The target is a Streptomyces protein of the polyketide cyclase / dehydrase and lipid transport family. Its site combines a helical stretch with neighbouring strands and loops, and the binder is a 121-residue nanobody.

Target sequence: MATFRFDTRVAQDPDRVWAVLTDVSMIPQWFPAVQEAHFDGTHRRLTTAEGTLKSLVVTKDDALRRFQYRFVEGMPQPIDFHLGTIDVLPDASGSRVVYSQEILPETLAPIVERAVGEGIAGIARYFAAHS

Starting nanobody: EVQLVESGGGVVQPGGSLRLSCAASGFTFSSYLMSWVRQAPGKGPEWVSAISKDGRRAYYADSVKGRFTISRDNSKNTLYLQMNSLRPEDTALYYCAKDTGSFWKIRYDISSQGTLVTVSS

In silico complex, binder last:
């Protein structure tokens, strides 16, 4: 199983960061590859240049500030296991955002590594530009 | 111009070992994830392995995991594949590839001749 973990520090407090990152409609603002995002109460539908990705939201814990999702449709190959996790933690200078993913089969690992890397970089840019 | 030149293929018996090399030029090698892809006679391309830009993370197809080891030397612009416990099913033309995929798309630029691996008794 491939696993990835990236993090960044941002100046905003955890509640502000949490509100942005859990609002599905905001995803296009911080994740450049996502053109449109829609949430139906259980699933996210993300429109990209290469097609539509659908994920099930499996955790939104406001006490932990932990958000987890599983891709269910739109990957280029079948998924044996996937879990995405975004954690928003307190930090001396604001917040620390930790973005991780797990994936099987490992043939999907290059896609997931690229996606998480772009995601954490987009989060950093968004909060740097929005005080 | 991007150039990828594979070497190290040959004929080996089942259970044997080979080490493939891929010499890269015409791009910043250390800026790209690199992959090995193979094509068996009469079949489409099959992804074998990939390695991260810094060489710290390696990924394998289930069919080769535990038998093959990918590595890179960024100071020499070279990608490697150590193949152990070779099986007849590993017989293929092996290519190295630079990852040129987009966000959710795997794409390989295969513009080289590859190196032939034949596993037979």
């Amino acid at each position: 199983m491939a696993t990835f973990r990236f993090d960044t520090r941002v100046a905003q407090d955890p509640d502000r960061v949490w509100a942005v990152l859990t609002d599905v409609s905001m995803i296009p603002q911080w994740f450049p590859a996502v053109q449109e995002a829609h949430f139906d109460g259980t699933h996210r539908r993300l429109t990209t240049a290469e097609g539509t990705l659908k994920s099930l939201v499996v955790t939104k814990d406001d006490a932990l500030r932990r958000f987890q999702y599983r891709f269910v449709e739109g990957m280029p190959q079948p998924i044996d296991f996937h879990l995405g996790t975004i954690d928003v933690l307190p930090d001396a200078s604001g917040s620390r955002v930790v973005y991780s993913q797990e994936i099987l089969p490992e043939t999907l690992a290059p896609i997931v590594e690229r996606a998480v890397g772009e995601g954490i970089a987009g989060i950093a840019r968004y909060f740097a530009a929005h005080s | 111009e991007v150039q990828l030149v594979e070497s190290g293929g040959g004929v080996v018996q089942p259970g044997g070992s080979l080490r493939l090399s891929c010499a890269a030029s015409g791009f910043t090698f250390s800026s790209y994830l690199m992959s090995w892809v193979r094509q068996a006679p009469g079949k489409g391309p099959e992804w074998v392995s990939a390695i991260s830009k810094d060489g710290r993370r390696a990924y394998y197809a289930d069919s080769v995991k535990g038998r093959f080891t990918i590595s890179r030397d960024n100071s020499k612009n070279t990608l490697y594949l150590q193949m152990n416990s070779l099986r007849p099913e590993d017989t293929a033309l092996y290519y190295c590839a630079k990852d040129t995929g987009s966000f959710w798309k795997i794409r390989y630029d295969i513009s080289s001749q590859g190196t032939l691996v034949t596993v037979s008794s």

All structures and binding outcomes here are computed estimates, and none has been measured. Residues are numbered sequentially along each chain, not by an antibody scheme. Every mutation is made in the binder, on the running best, which at first is the starting nanobody.

If the binder is given R to E at position 57, it is predicted to bind far worse. The arginine forms a salt bridge with target E113, while the variant has no reliable pose. Facing one carboxylate with another probably turns attraction into repulsion.

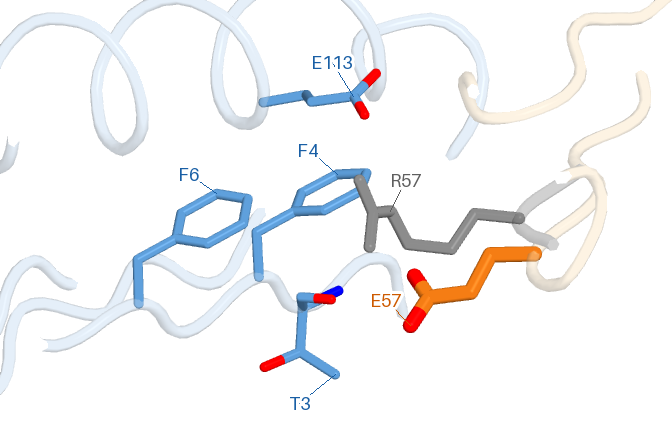
R to E at position 57 near target F4 and E113, with the old side chain gray, the new one orange and target residues blue. The close-ups each come from a single predicted structure, whose polar contacts are dashed; some don't hold up in repeat predictions, and the text doesn't count them.

Predicted status of D to K at position 99, S to Y at 102 and F to M at 103: affinity greatly diminished. Originally, binder D99 pairs with target R114, binder S102 hydrogen-bonds to target E50, and binder F103 lies against a largely nonpolar patch. The variant cannot be placed with confidence, and no single mutation can be blamed.

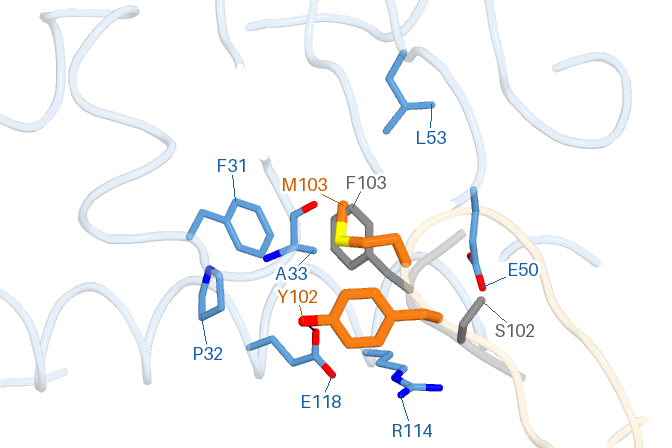
F to M at position 103 and S to Y at 102, near target F31, E50 and R114.

Binding-wise, the variant with Y to F at position 59, D to R at 99 and S to I at 102 is predicted to be severely impaired. Phenylalanine keeps the ring that rests on target A2, F4 and A109, but the other mutations remove the side-chain partners of target R114 and E50. Without a trustworthy pose, repulsion from R114 is only one possible cause.

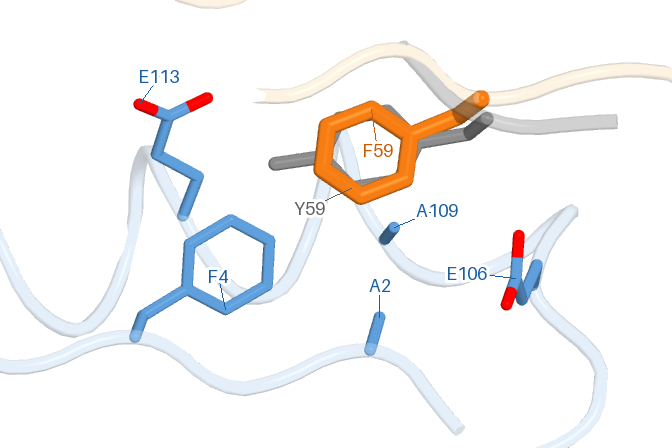
Y to F at position 59, near target A2, F4 and A109.

The computed verdict on W to T at position 104 is improved binding. Tryptophan spreads over target T48, L53, F71, M75 and I111, whereas threonine touches target G51 and L53 and hydrogen-bonds to the backbone of E50. Elsewhere, binder Y59 gains a hydrogen bond to target E113, and binder G101 replaces K105 as a backbone partner of target R114. The smaller residue may let the whole loop settle better. This variant becomes the running best.

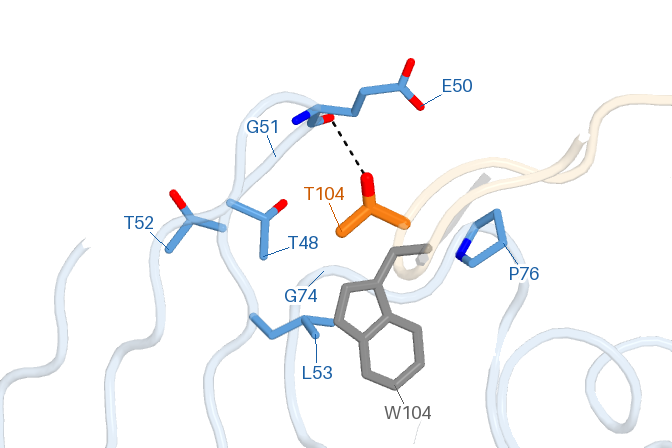
W to T at position 104, near target E50, G51 and L53.

Given R to K at position 57, the binder is expected to bind worse. Arginine lies against target F4 and pairs with E113, but lysine only grazes target T3 and F4. Positive charge alone seems insufficient here.

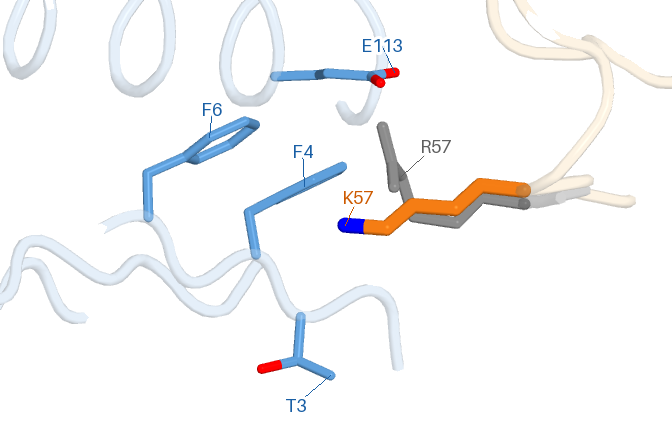
R to K at position 57, near target T3, F4 and E113.

Predicted status of F to Y at position 103: affinity about the same as the running best. The ring keeps most of its packing, losing target L53 while gaining a hydrogen bond to target E118. That bond may only repay the cost of taking a hydroxyl out of water. The mutation is not kept.

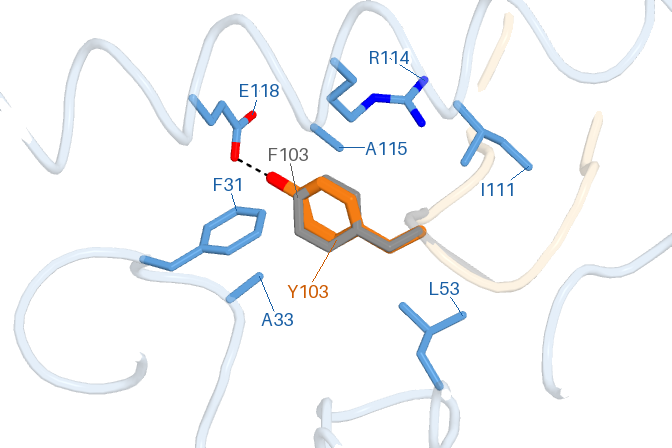
F to Y at position 103, near target F31, L53 and E118.

For binding, the variant with L to I at position 33, G to Y at 101 and Y to R at 108 is modelled as heavily impaired. Beforehand, binder L33 touches target P110, binder G101 makes a backbone hydrogen bond with target R114, and binder Y108 has no steady partner. No dependable pose emerges. A ring replacing glycine might crowd the loop, but the three effects cannot be separated.

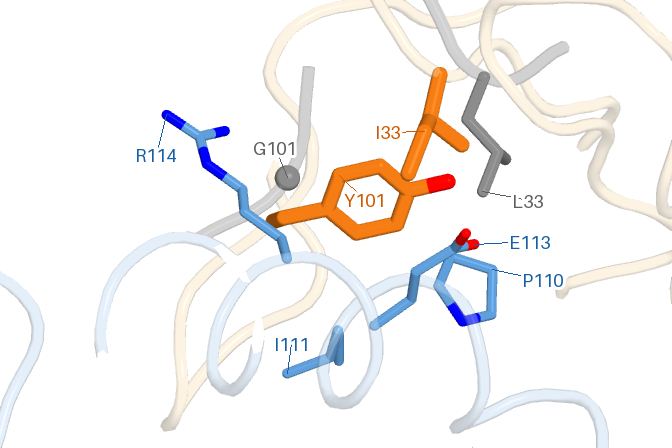
G to Y at position 101 and L to I at 33, near target P110 and R114.

The verdict on F to D at position 103 is sharply reduced predicted binding. The phenyl ring contacts target F31, A33, L53, R114 and A115, while the aspartate variant finds no convincing fit. Burying a short, charged group among mostly nonpolar neighbours is probably costly.

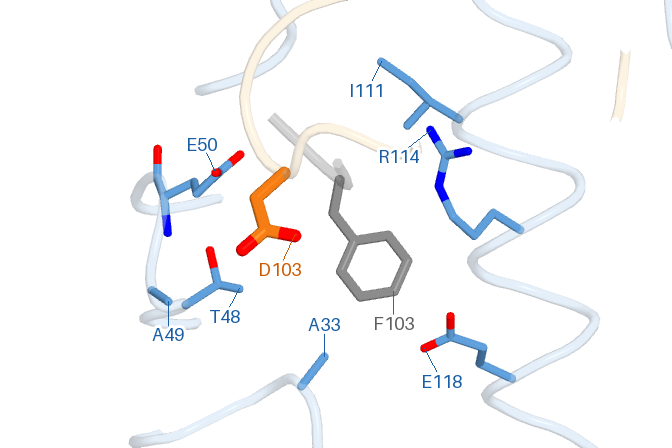
F to D at position 103, laid onto the earlier design's pose near target A33, E50 and R114.

With G to E at position 101, the binder is predicted to bind worse. The backbone hydrogen bond to target R114 survives, so the contacts do not explain the loss. Glycine's freedom to adopt unusual backbone angles may matter.

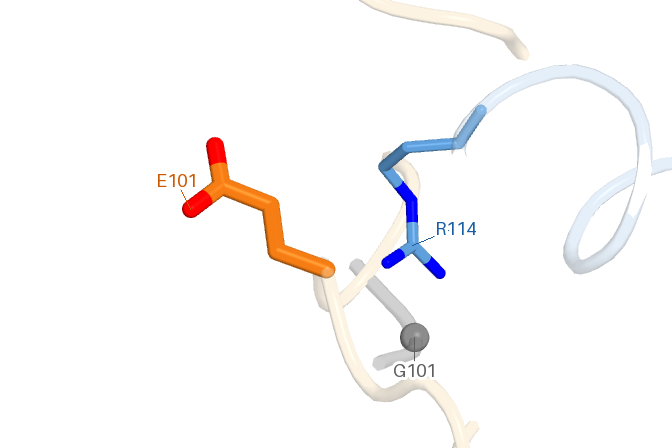
G to E at position 101, beside target R114.

Computed status of D to I at position 99, S to Y at 102 and I to H at 106: affinity far below the running best. The old side chains supply, respectively, a salt bridge to target R114, a hydrogen bond to E50, and packing against P76, Q77 and I111. All change together and the resulting pose is uncertain, so the cause stays unresolved.

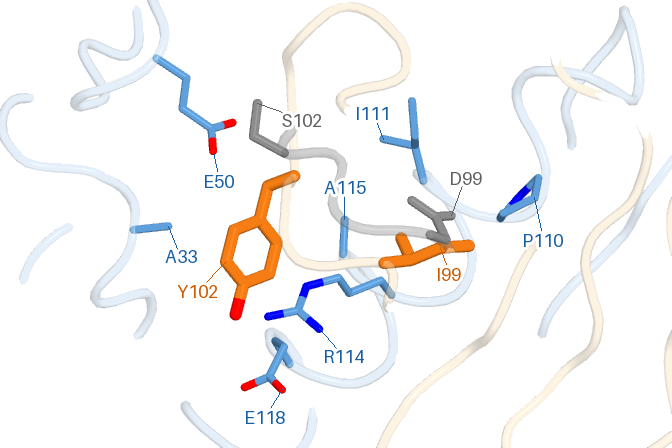
S to Y at position 102 and D to I at 99, near target E50, P110 and R114.

Binding-wise, the variant with T to D at position 104 is predicted to be badly impaired. Threonine fits against target E50, G51 and L53, but aspartate yields no credible complex. Small size is apparently not enough, perhaps because the new charge would sit near the acidic E50.

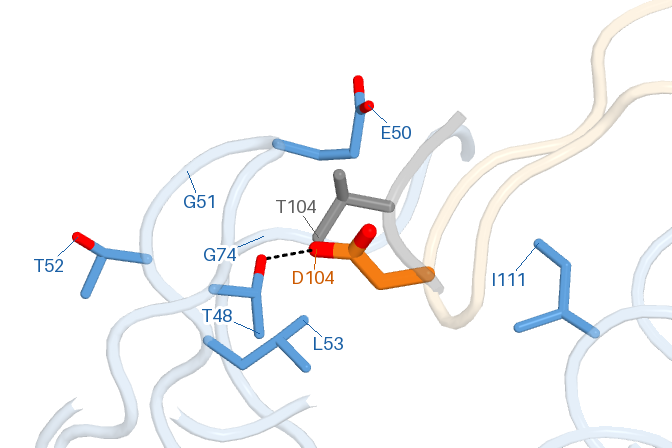
T to D at position 104, near target E50, G51 and L53.

The modelled verdict on F to L at position 103 is improved binding. Leucine keeps contact with target F31, A33, R114 and A115 and gives up L53, so the contacts offer no clear reason. A compact, branched hydrocarbon may fit more easily than a flat ring. Leucine joins T104 in the running best.

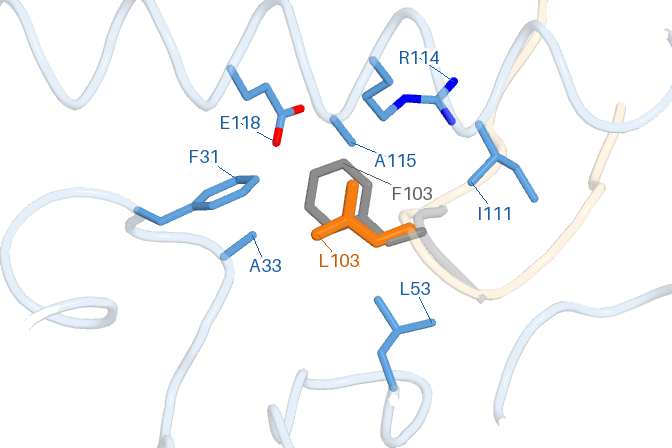
F to L at position 103, near target F31, A33 and A115.

If the binder receives L to K at position 33, it is expected to bind worse. Lysine still touches target P110, and adds a hydrogen bond to its backbone and a salt bridge with target E113. However, it also approaches the positive target R114, and binder Y59 loses its hydrogen bond to E113. Those costs appear to outweigh the new bonds.

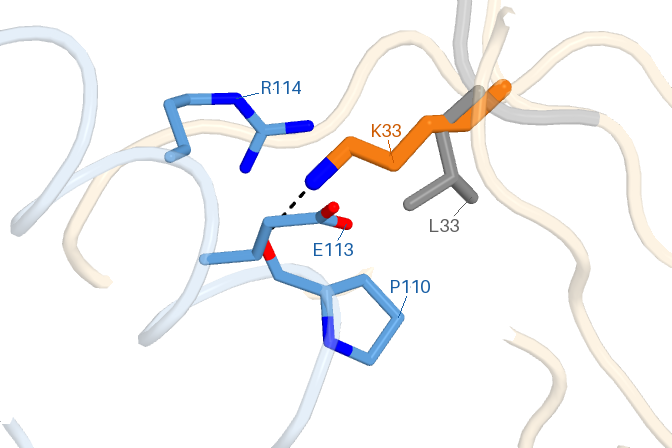
L to K at position 33, near target P110, E113 and R114.

Predicted status of R to L at position 57, D to E at 99 and I to F at 106: affinity improved over the running best. Leucine keeps contact with target F4 without the E113 salt bridge, and glutamate rests on target P110 instead of pairing with R114. Phenylalanine reaches beyond target P76 and Q77 to T107, L108 and I111. Binder W47 and A50 also close onto target P110, while binder L103 leaves target F31 and A33. Broader packing plausibly outweighs the lost salt bridges, and all three mutations are carried forward.

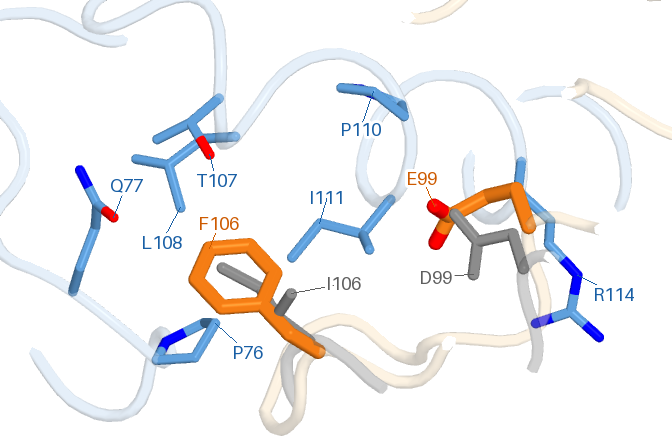
I to F at position 106 and D to E at 99, near target P76, L108, P110 and R114.

In binding terms, the variant with Y to W at position 59 is computed to be impaired. Tyrosine touches target A2, A109 and P110 and hydrogen-bonds to E113. Tryptophan reaches target F4 and E106 but loses A2 and the hydrogen bond, suggesting that a well-placed hydroxyl is worth more here than a larger ring.

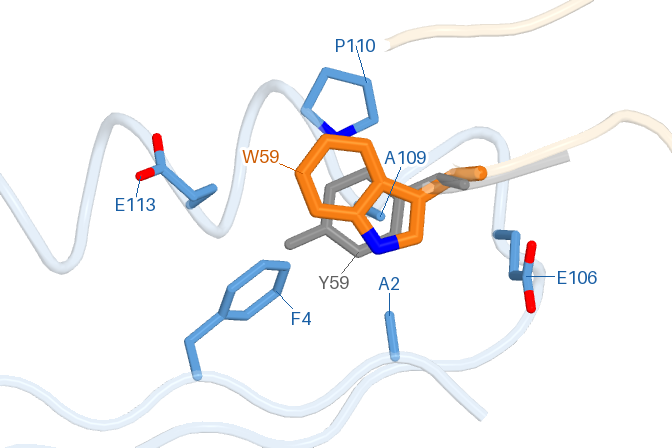
Y to W at position 59, near target F4, A109 and E113.

The verdict on F to I at position 106 is greatly reduced predicted binding. This reversal isolates one of the three mutations kept together. Isoleucine loses target Q77 and T107, and binder W47, A50 and Y59 all come away from target P110. Binder E99 gains a salt bridge with target R114, which does not compensate. The aromatic ring seems to help seat the wider interface.

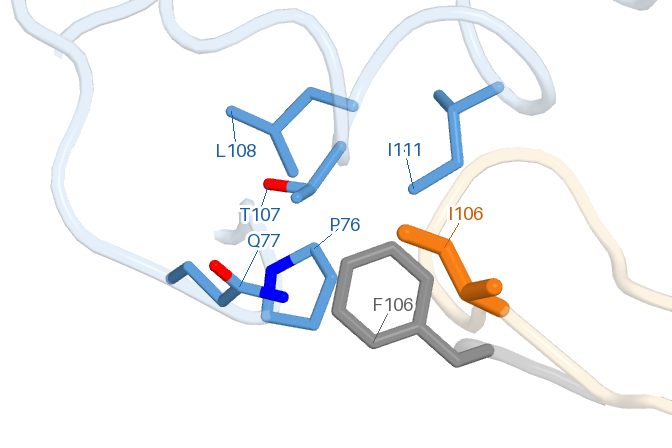
F to I at position 106, near target P76, Q77, T107 and I111.

If the binder is given F to E at position 106, it is predicted to bind far worse. The ring spans the target's P76 loop and the helix around L108, and with glutamate no pose is reliable. A carboxylate probably suits this largely nonpolar surface poorly.

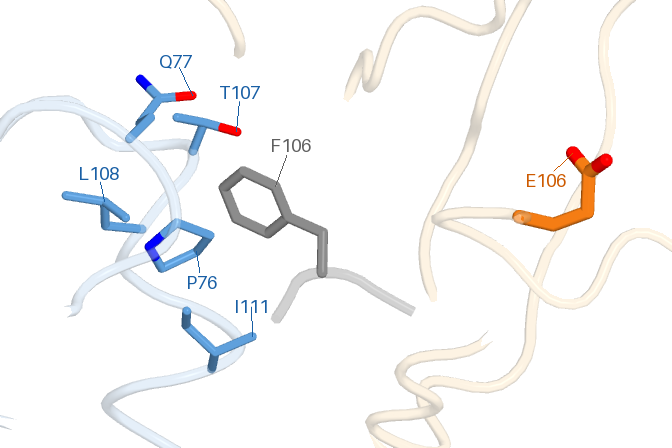
F to E at position 106, laid onto the earlier design's pose near target P76, L108 and I111.

Modelled status of E to D at position 99: affinity diminished versus the running best. Aspartate restores the salt bridge with target R114 but leaves target P110, as do binder W47 and A50, and binder L103 loses target F71. Glutamate's extra methylene may support an arrangement whose packing is worth more than the charge pair.

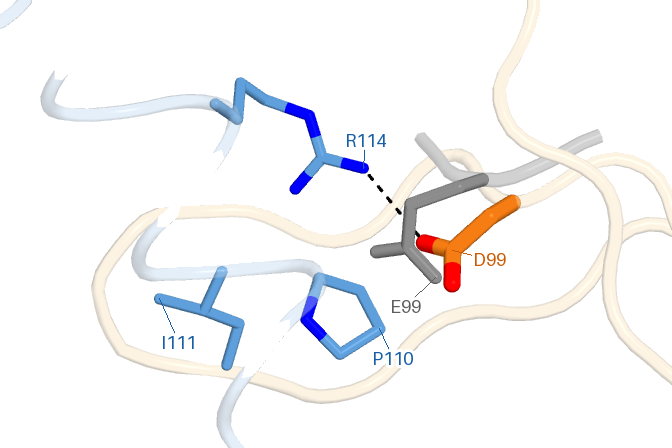
E to D at position 99, near target P110, I111 and R114.

The best design overall carries R to L at position 57, D to E at 99, F to L at 103, W to T at 104 and I to F at 106. It is predicted to bind far better than the start, with a confidently modelled interface.

Final nanobody: EVQLVESGGGVVQPGGSLRLSCAASGFTFSSYLMSWVRQAPGKGPEWVSAISKDGRLAYYADSVKGRFTISRDNSKNTLYLQMNSLRPEDTALYYCAKETGSLTKFRYDISSQGTLVTVSS

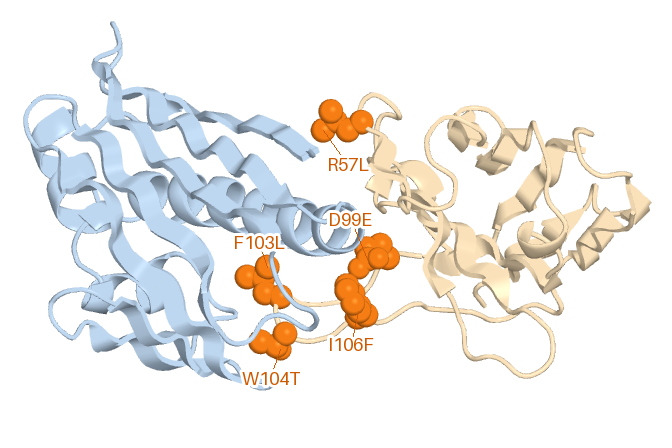
The final complex, with the target pale blue, the binder pale orange and side chains that differ from the start as orange spheres.

The predictions favor a binder that packs closely around the target helix, with binder L33, W47, A50, Y59 and E99 gathered on target P110. They prefer an aromatic ring at binder position 106, a compact nonpolar residue at 103, a small neutral hydrogen-bonding residue at 104, glycine at 101, tyrosine at 59 and glutamate over aspartate at 99. Position 57 appears to need contact with target F4, although leucine is never tested alone. Polar contacts complete the modelled interface: binder Y60 and K65 meet target E106, and binder S102 and R107 meet target E50.

The predictions disfavor acidic residues at binder positions 57, 101, 103, 104 and 106, lysine at 33 or 57, and tryptophan at 59 or 104. They also argue against gaining a salt bridge to target R114 at the expense of the packing around target P110.